# Replacements in a nanobody against ribosomal protein bS20

The target is small ribosomal subunit protein bS20 from Chloroflexota.

Target sequence: MPSLKSNRSQSNKYNVNLSIKTAIKSSITRLRNSVSAKDSAEETEKLLREASKVLDRAAKKNVIHKNNASRKKSRLQQLVNKSK

Starting nanobody, numbered sequentially along the chain: QVQLVESGGGSVQAGGSLRLSCAASGSTDNINVYGWFRQAPGKEREGVAALNKILEIPYYADSVKGRFTVSLDNAKNTVYLQMNSLKPEDTALYYCAAGPRFTGRGLPESDYDYWGQGTQVTVSA

Folding the sequences together gives this model.
Amino acid sequence: MPSLKSNRSQSNKYNVNLSIKTAIKSSITRLRNSVSAKDSAEETEKLLREASKVLDRAAKKNVIHKNNASRKKSRLQQLVNKSK
Amino acid sequence: QVQLVESGGGSVQAGGSLRLSCAASGSTDNINVYGWFRQAPGKEREGVAALNKILEIPYYADSVKGRFTVSLDNAKNTVYLQMNSLKPEDTALYYCAAGPRFTGRGLPESDYDYWGQGTQVTVSA
């Protein structure tokens, strides 16, 4: 049987990863919805900055690779640029 | 087991400021989100602000964006809610909450396992 300490550590790691992945998904979804709704450029650019911040911090925590974060930020920037 | 104790509530005139504090004690290493909720008389409790503890990213309800700021002092295990430009509609019992999972913007109550007893904020016109 796995030790109690090992099981608690695995549950914490799961919750941490879920929390980071959910924050990424939520920030991207909010930005895409803002673009689709034709929100002001100010609101859309604010949401882009928020998504970029989430991606950068997730990469710093090693939940996603740095190259993955950079690629997602570039695609989101292009999305915002096209929406104008 | 996590205990949450809110403080800093009181009465203030519209346009004023208050800072709420929430001291967390116990087994806080599993806490990944802190939240502030409020309940006005006759209304359902609503999420006001949240902090993703892992990413240190705040989230706000639209009704308080630009006026409220959530922050964390990790050394003291204390989360704060700075409330500026207060309005009479901000009058409510304010609760601190903590949980192990961030599944949205931290505004749904389902993210939270632990709750304080609340601190009253009253904003007069």
């Amino acid at each position: 049987m796995p030790s109690l300490k090992s099981n608690r550590s695995q549950s914490n790691k799961y919750n941490v990863n879920l929390s980071i992945k959910t924050a990424i998904k939520s920030s991207i979804t909010r930005l895409r919805n803002s673009v689709s709704a034709k929100d002001s450029a100010e609101e859309t650019e604010k949401l882009l900055r928020e998504a970029s911040k989430v991606l950068d911090r997730a990469a710093k925590k090693n939940v996603i690779h740095k190259n993955n974060a950079s690629r997602k930020k570039s695609r989101l920037q292009q999305l915002v640029n096209k929406s104008k | 087991q996590v205990q949450l104790v809110e403080s800093g509530g009181g009465s203030v005139q519209a346009g004023g400021s208050l800072r709420l504090s929430c001291a967390a004690s116990g087994s806080t290493d599993n806490i990944n989100v802190y939240g502030w909720f409020r309940q006005a008389p006759g209304k359902e409790r609503e999420g006001v602000a949240a902090l993703n503890k892992i990413l240190e990213i705040p989230y706000y309800a639209d009704s308080v964006k630009g006026r409220f700021t959530v922050s964390l002092d990790n050394a003291k295990n204390t989360v704060y809610l700075q409330m500026n430009s207060l309005k009479p509609e901000d009058t409510a019992l304010y609760y601190c909450a903590a949980g192990p999972r961030f599944t949205g913007r931290g505004l749904p109550e389902s993210d939270y396992d632990y709750w304080g007893q609340g601190t009253q904020v009253t904003v007069s016109a």

Every structure and binding outcome here is predicted, and none is measured.

## Round 1: L55Y

Does L55Y make the association with the target less stable?

Yes, the predicted association is far less stable. Leu55, in the binder's CDR2 loop, lies against target Ile20 and Arg57 and makes a backbone hydrogen bond to that arginine. Tyrosine yields no reliable model of the complex, perhaps because its ring is too bulky. The starting design remains the incumbent.

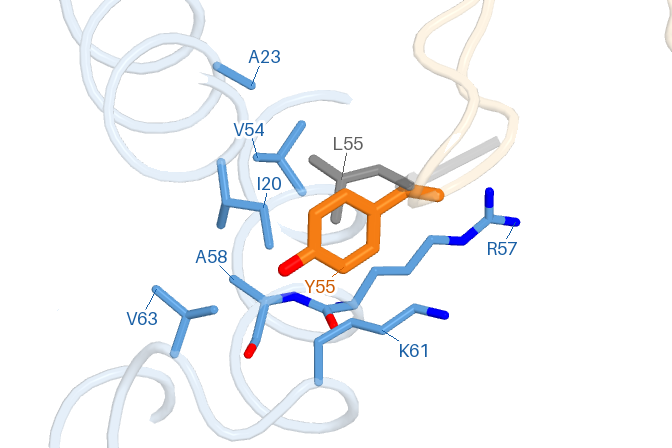
L55Y is overlaid on the earlier pose near target Ile20 and Arg57, with the old side chain gray, the new one orange and target residues blue. Only one of the repeated predictions is pictured each time, with dashes for its possible hydrogen bonds; the text follows the consensus of the predictions, so the two can differ.

## Round 2: I54K and R105D

How does a variant with I54K and R105D fare against the incumbent?

It is predicted to fare far worse and is dropped. Binder Ile54, in CDR2, contacts target Val16 and Ile20, while Arg105 in CDR3 sits near the like-charged target Arg30. The variant cannot be placed with confidence. Charging a hydrophobic contact may outweigh any relief of repulsion, but the replacements are not tested separately.

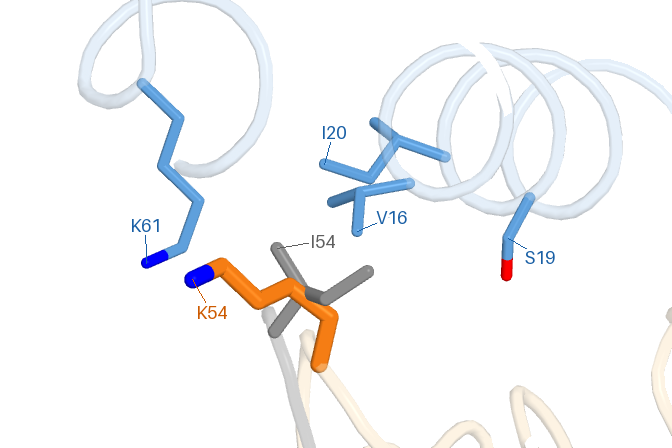
I54K is shown with target Val16 and Ile20.

## Round 3: Y59N

If we introduce Y59N, should the binder improve?

No, expect a steep decline, so tyrosine stays. Tyr59 in CDR2 only grazes target Ala23, Arg30 and Val54, yet the smaller asparagine leaves the binding arrangement uncertain. Such light contacts do not explain so large a loss.

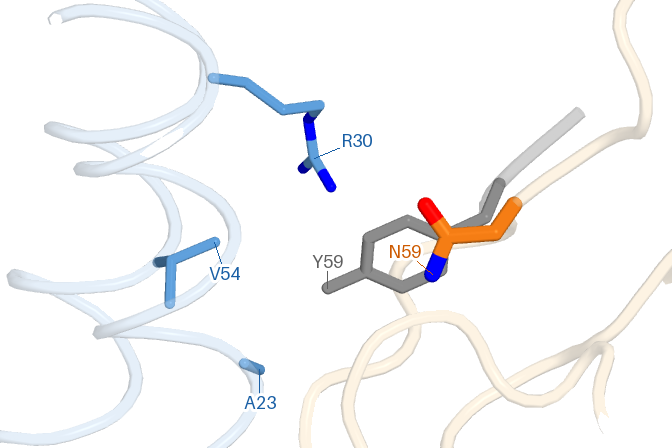
Y59N is shown with target Ala23, Arg30 and Val54.

## Round 4: N32D

How would you characterise the effect of N32D on binding?

It is strongly unfavourable in the prediction, and the incumbent stands. Asn32 in CDR1 brushes target Asn15, Val16 and Ser19. Aspartate has nearly the same shape but gives no dependable complex, suggesting that a negative charge is costly here.

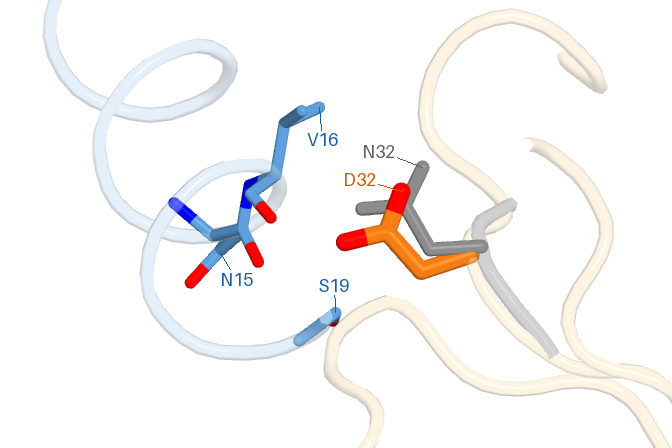
N32D is overlaid on the earlier pose beside target Asn15, Val16 and Ser19.

## Round 5: I54L

In short, what is the expected effect of I54L?

It is expected to diminish binding and is set aside. Binder Ile54 rests on target Val16 and Ile20, whereas the leucine variant has no trustworthy placement. The two side chains differ only in branching, so hydrophobicity alone seems insufficient.

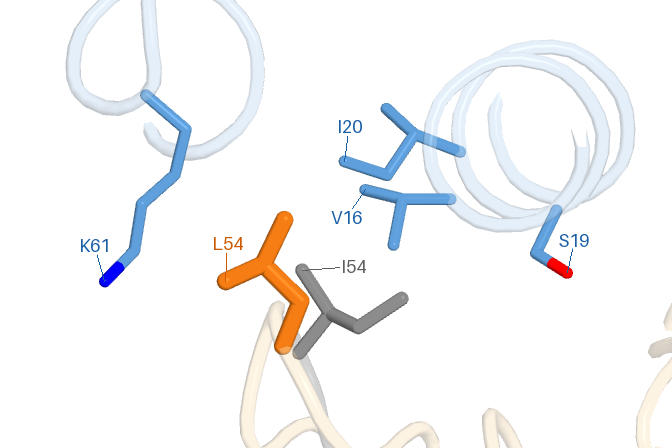
I54L appears beside target Val16 and Ile20.

## Round 6: Y59F

Does Y59F destabilise the complex?

Yes, its computed stability falls sharply, and tyrosine is retained. Removing just the hydroxyl from binder Tyr59 leaves no convincing pose. That group may help hold the loop or a polar neighbour, though the faint contacts with target Ala23, Arg30 and Val54 do not show how.

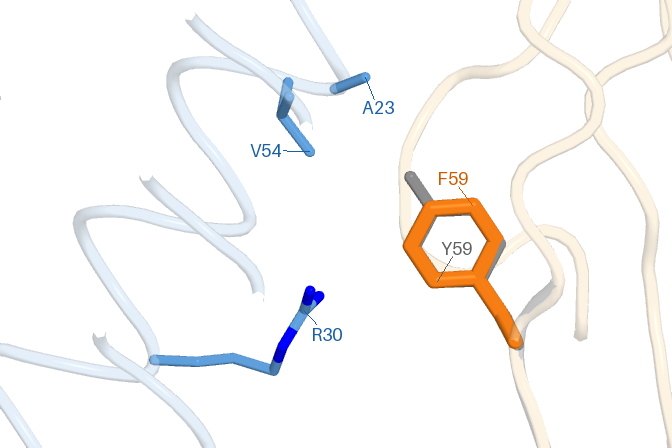
Y59F is overlaid on the earlier pose near target Ala23, Arg30 and Val54.

## Round 7: N52Y and L55R

How does the N52Y and L55R variant compare with the incumbent?

It fares much worse in the model, and neither replacement is kept. Asn52 in CDR2 lightly touches target Ser19 and Ala23, and binder Leu55 meets target Ile20 and Arg57. No clear binding mode emerges. Crowding by tyrosine or repulsion between the arginines could be responsible.

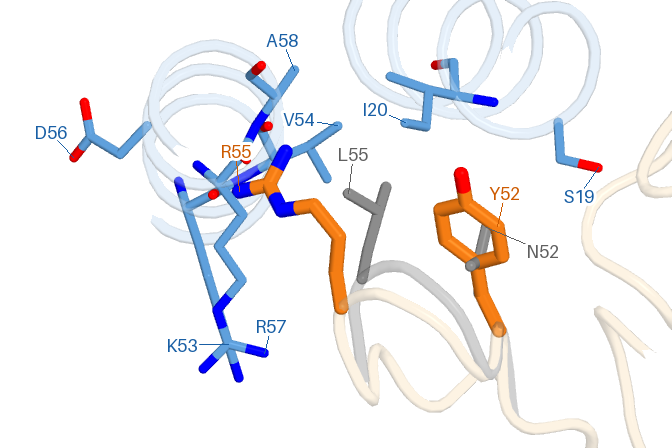
N52Y and L55R are overlaid on the earlier pose near target Ser19, Ile20 and Arg57.

## Round 8: Y59H

Should we expect Y59H to improve the binder?

No, a large decline is predicted, leaving the incumbent unchanged. Binder Tyr59 skims target Ala23, Arg30 and Val54, while the histidine variant cannot be reliably positioned. As with phenylalanine, simply having an aromatic ring appears inadequate.

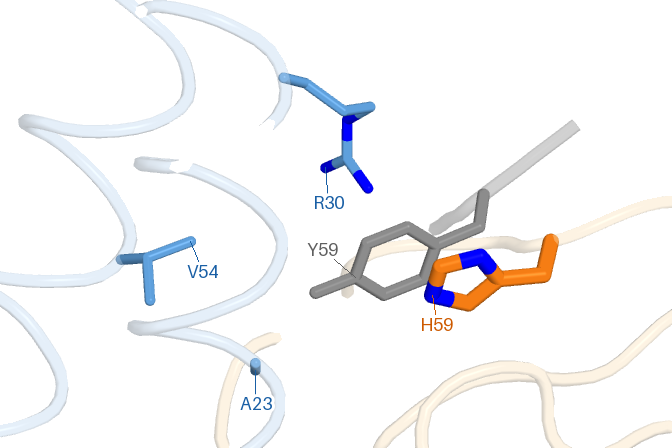
Y59H appears beside target Ala23, Arg30 and Val54.

## Round 9: F102L and T103P

What kind of effect do F102L and T103P have on binding?

Modelled binding suffers badly, and both are discarded. In CDR3, Phe102 covers target Ser19, Thr22 and Ala23, with a backbone hydrogen bond to the serine, and binder Thr103 just reaches target Thr22. The variant's placement is unresolved. Leucine lacks the flat ring and proline may distort the loop, so either could be at fault.

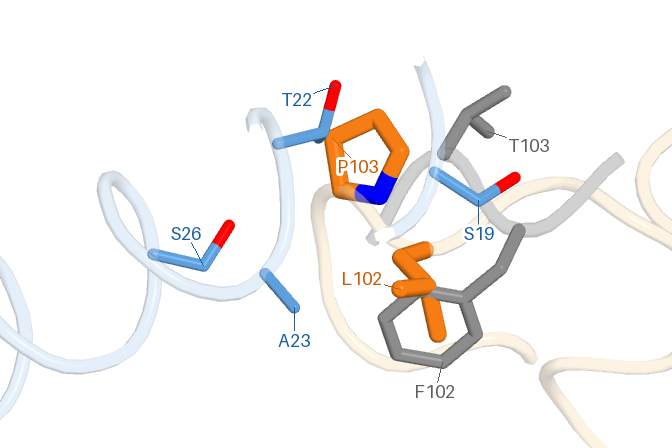
F102L and T103P are shown with target Ser19, Thr22 and Ala23.

## Round 10: I54P

Briefly, what should I54P do to binding?

It is expected to enhance binding, and this variant becomes the incumbent. Binder Pro54 keeps isoleucine's contacts with target Val16 and Ile20. Elsewhere, binder Asn32 settles against target Val16, and Arg101 in CDR3 gains a hydrogen bond to target Asn15. Proline restricts the backbone and may hold CDR2 in a shape that suits this helical surface.

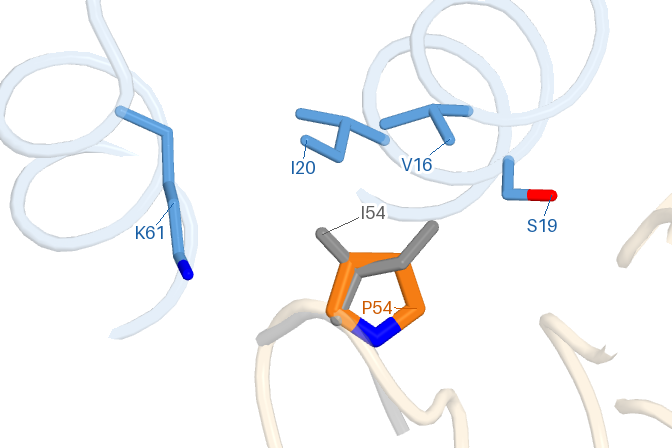
I54P is shown with target Val16 and Ile20.

## Round 11: I57Q

Does I57Q make the association less stable?

Yes, predicted stability falls, so isoleucine stays. Ile57 in CDR2 nestles against target Lys53, Val54 and Arg57. Glutamine keeps the valine contact and hydrogen-bonds to target Glu50, but loses the packing against lysine and arginine. Their long carbon stems probably suit a hydrophobic partner better.

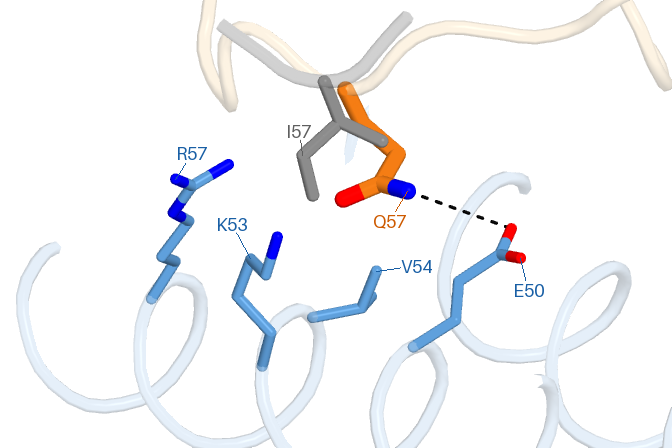
I57Q is shown with target Glu50, Lys53, Val54 and Arg57.

## Round 12: P100I and F102Y

How does the binder fare with P100I and F102Y?

It is predicted to fare far worse than the incumbent, which stays. Pro100 in CDR3 grazes target Asn15 and Ser19, and binder Phe102 lies over target Ser19, Thr22 and Ala23. The variant has no credible pose. A looser loop or a poorly accommodated hydroxyl might explain this.

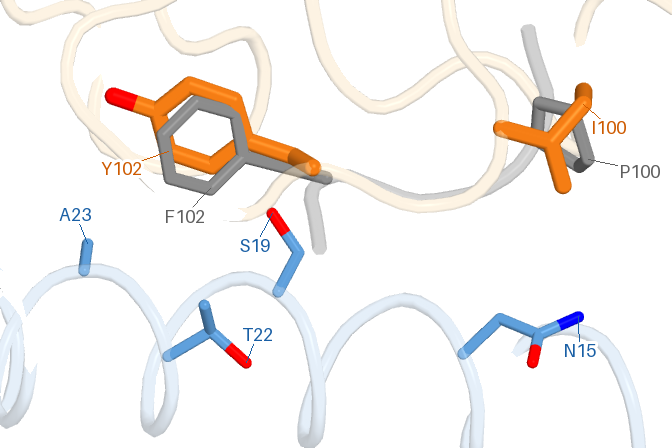
P100I and F102Y are shown with target Asn15, Ser19, Thr22 and Ala23.

## Round 13: D29H

If we introduce D29H, should we expect improvement?

Yes, improvement is predicted, and D29H joins I54P in the incumbent. Asp29 in CDR1 has no lasting target contact, and histidine only brushes target Asn12. Hydrogen bonds from binder Asn30 to target Asn12 and from binder Arg101 to target Asn15 disappear, so the contacts do not explain the gain.

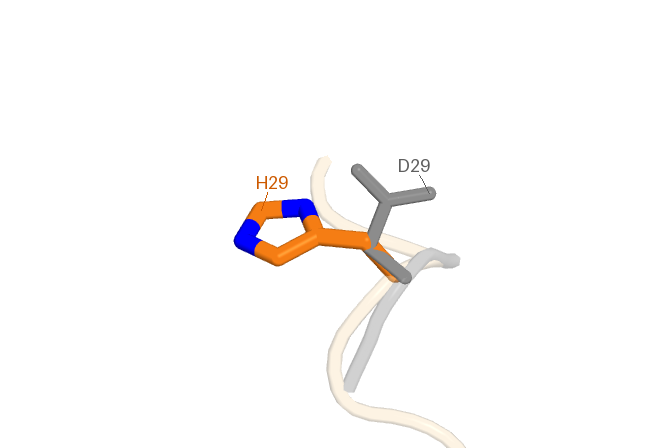
D29H is shown with no target residue near enough to draw.

## Round 14: N32D and F102Y

How would you characterise N32D combined with F102Y?

The computed effect is highly unfavourable, and the pair is rejected. Binder Asn32 contacts target Val16, and binder Phe102 spans target Ser19, Thr22 and Ala23, but the variant cannot be confidently seated. N32D alone is damaging in round 4 and could suffice here. F102Y's own effect is not isolated.

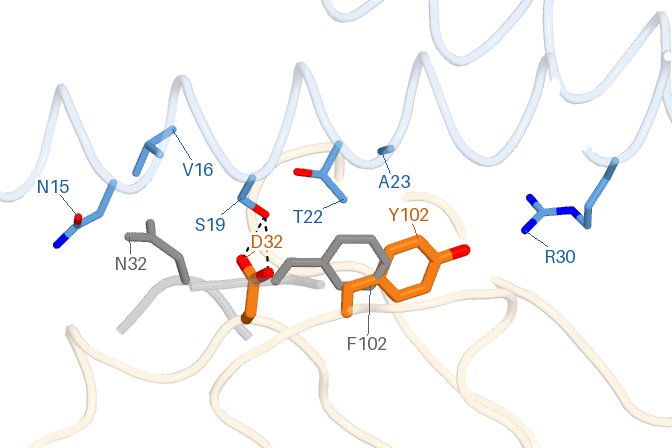
N32D and F102Y are shown with target Val16, Ser19, Thr22 and Ala23.

## Round 15: P54I

What is the expected effect of P54I?

It is expected to diminish binding greatly, so proline stays. The restored binder Ile54 contacts target Val16 and Ile20, as proline does, and also reaches target Lys61. However, binder Asn32 loses its packing against target Val16. This mirrors round 10 and supports the idea that proline helps seat neighbouring residues.

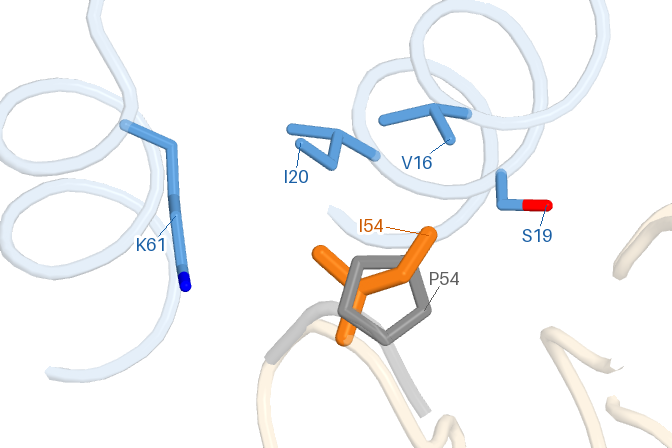
P54I is shown with target Val16, Ile20 and Lys61.

## Round 16: Y59W and P108R

Do Y59W and P108R make the complex less stable?

No, the modelled complex becomes more stable, and both enter the incumbent. Where binder Tyr59 merely grazes target Ala23, tryptophan presses against target Ala23 and Arg30. Position 108 in CDR3 has no persistent target contact before or after.

Binder framework residue Lys65 gains a salt bridge with target Glu43, binder Arg101 regains its hydrogen bond to target Asn15, and binder Gly104 adds a backbone hydrogen bond to target Ser26. Binder Lys65 and Arg105 also no longer sit near the like-charged target Arg30. Tryptophan, like tyrosine, pairs a broad ring with a hydrogen-bond donor, which may be why it suits this site, but the credit cannot be divided between the replacements.

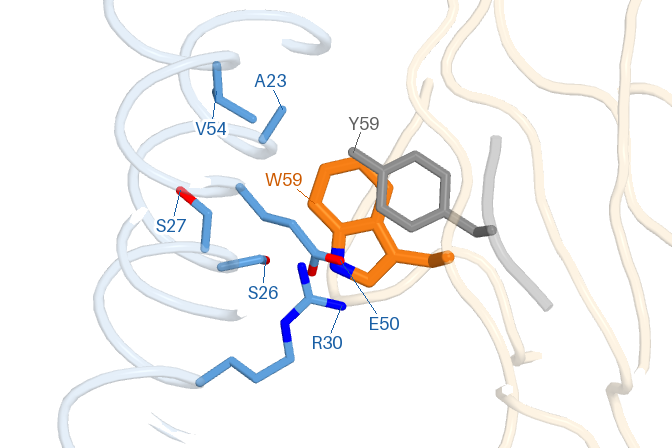
Y59W is shown with target Ala23, Ser26 and Arg30.

## Round 17: N32Y

How does N32Y fare beside the incumbent?

It fares far worse in the prediction and is dropped. Binder Asn32 now hydrogen-bonds to target Asn12 and contacts target Val16. Tyrosine lies against target Asn15 and Val16 but lacks that bond. Binder Arg101 loses its hold on target Asn15, as does binder Trp59 on target Arg30. New contacts, including hydrogen bonds to target Ser19 and Lys61, apparently cannot offset the ring's intrusion.

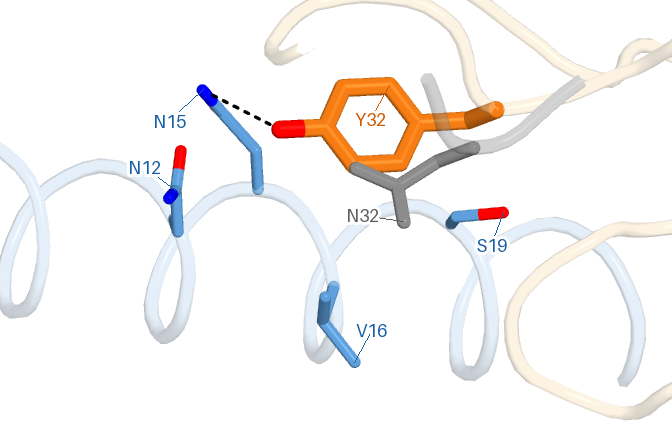
N32Y is shown with target Asn12, Asn15 and Val16.

## Round 18: L55V

Would L55V improve the binder?

No, expect a decline, so leucine remains. Binder Val55 still touches target Ile20 and Arg57, but binder positions 55 and 56 lose their backbone hydrogen bonds to that arginine. Binder Ile57 also loses its packing there, and binder Phe102 comes away from target Ala23. The shorter side chain may shift the loop, since binder Asn52 and Pro54 now lean on target Ser19.

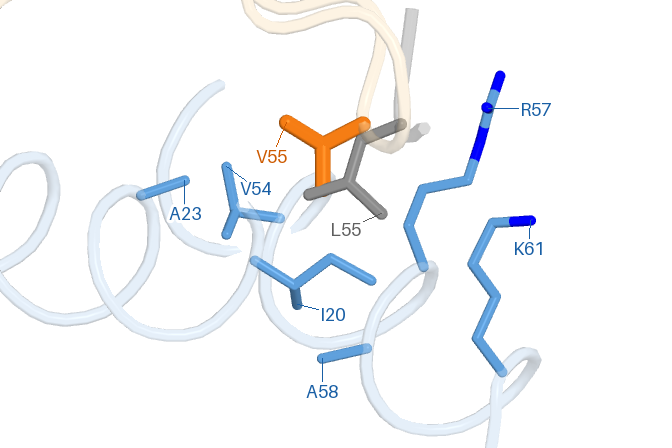
L55V is shown with target Ile20, Ala23 and Arg57.

## Round 19: P54E

How would you describe the effect of P54E on binding?

Predicted binding suffers severely, and the incumbent stands. Binder Pro54 sits against target Val16 and Ile20, whereas glutamate gives no reliable complex. It probably both frees the backbone and puts charge against a hydrophobic patch.

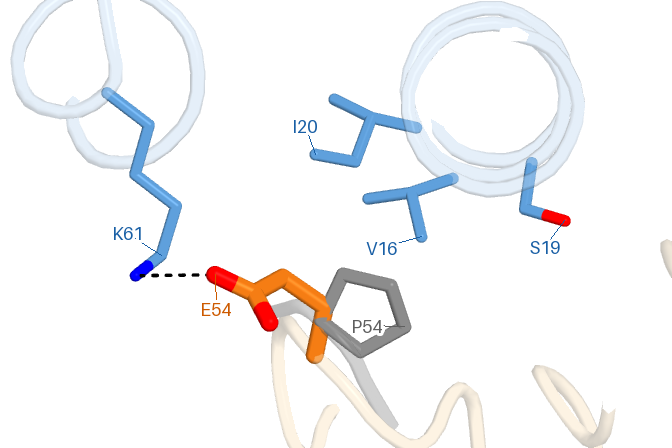
P54E is shown with target Val16, Ile20 and Lys61.

## The design with D29H, I54P, Y59W and P108R

The best design overall comes from round 16 and is predicted to bind far better than the start, with a confidently modelled interface.

Final sequence: QVQLVESGGGSVQAGGSLRLSCAASGSTHNINVYGWFRQAPGKEREGVAALNKPLEIPWYADSVKGRFTVSLDNAKNTVYLQMNSLKPEDTALYYCAAGPRFTGRGLRESDYDYWGQGTQVTVSA

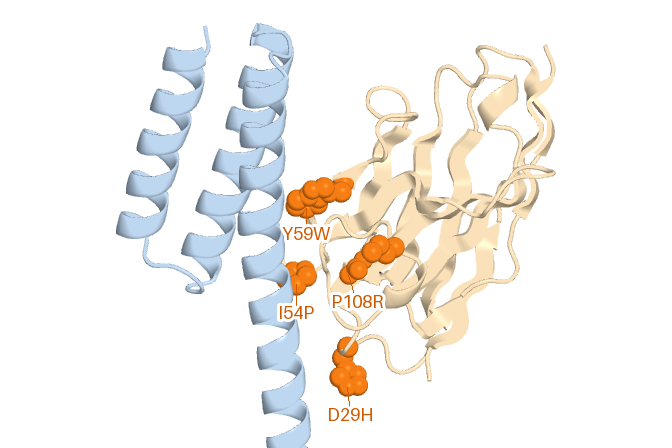
The whole final complex is shown with the target pale blue, the binder pale orange and side chains that differ from the start as orange spheres.

Against this helical target, the predictions favour closely fitted hydrophobic residues in CDR2: Pro54 against target Val16 and Ile20, Leu55 against target Ile20 and Arg57, and Ile57 against target Lys53, Val54 and Arg57. They also favour preserving that loop's backbone hydrogen bonds to target Arg57.

Around this core, the preferred binder has a small, neutral Asn32 beside target Asn12 and Val16, Arg101 bonded to target Asn15, and the ring of Phe102 over target Ser19, Thr22 and Ala23. Binder Trp59 extends the packing to target Arg30, although it is tested only alongside binder Arg108. Binder His29 helps for reasons the contacts leave unclear.

The predictions argue against charge at binder position 54, negative charge or bulk at 32, a larger or shorter side chain at 55, polar glutamine at 57, and the smaller substitutes tried for tyrosine at 59. They also discourage trading established packing for a new hydrogen bond.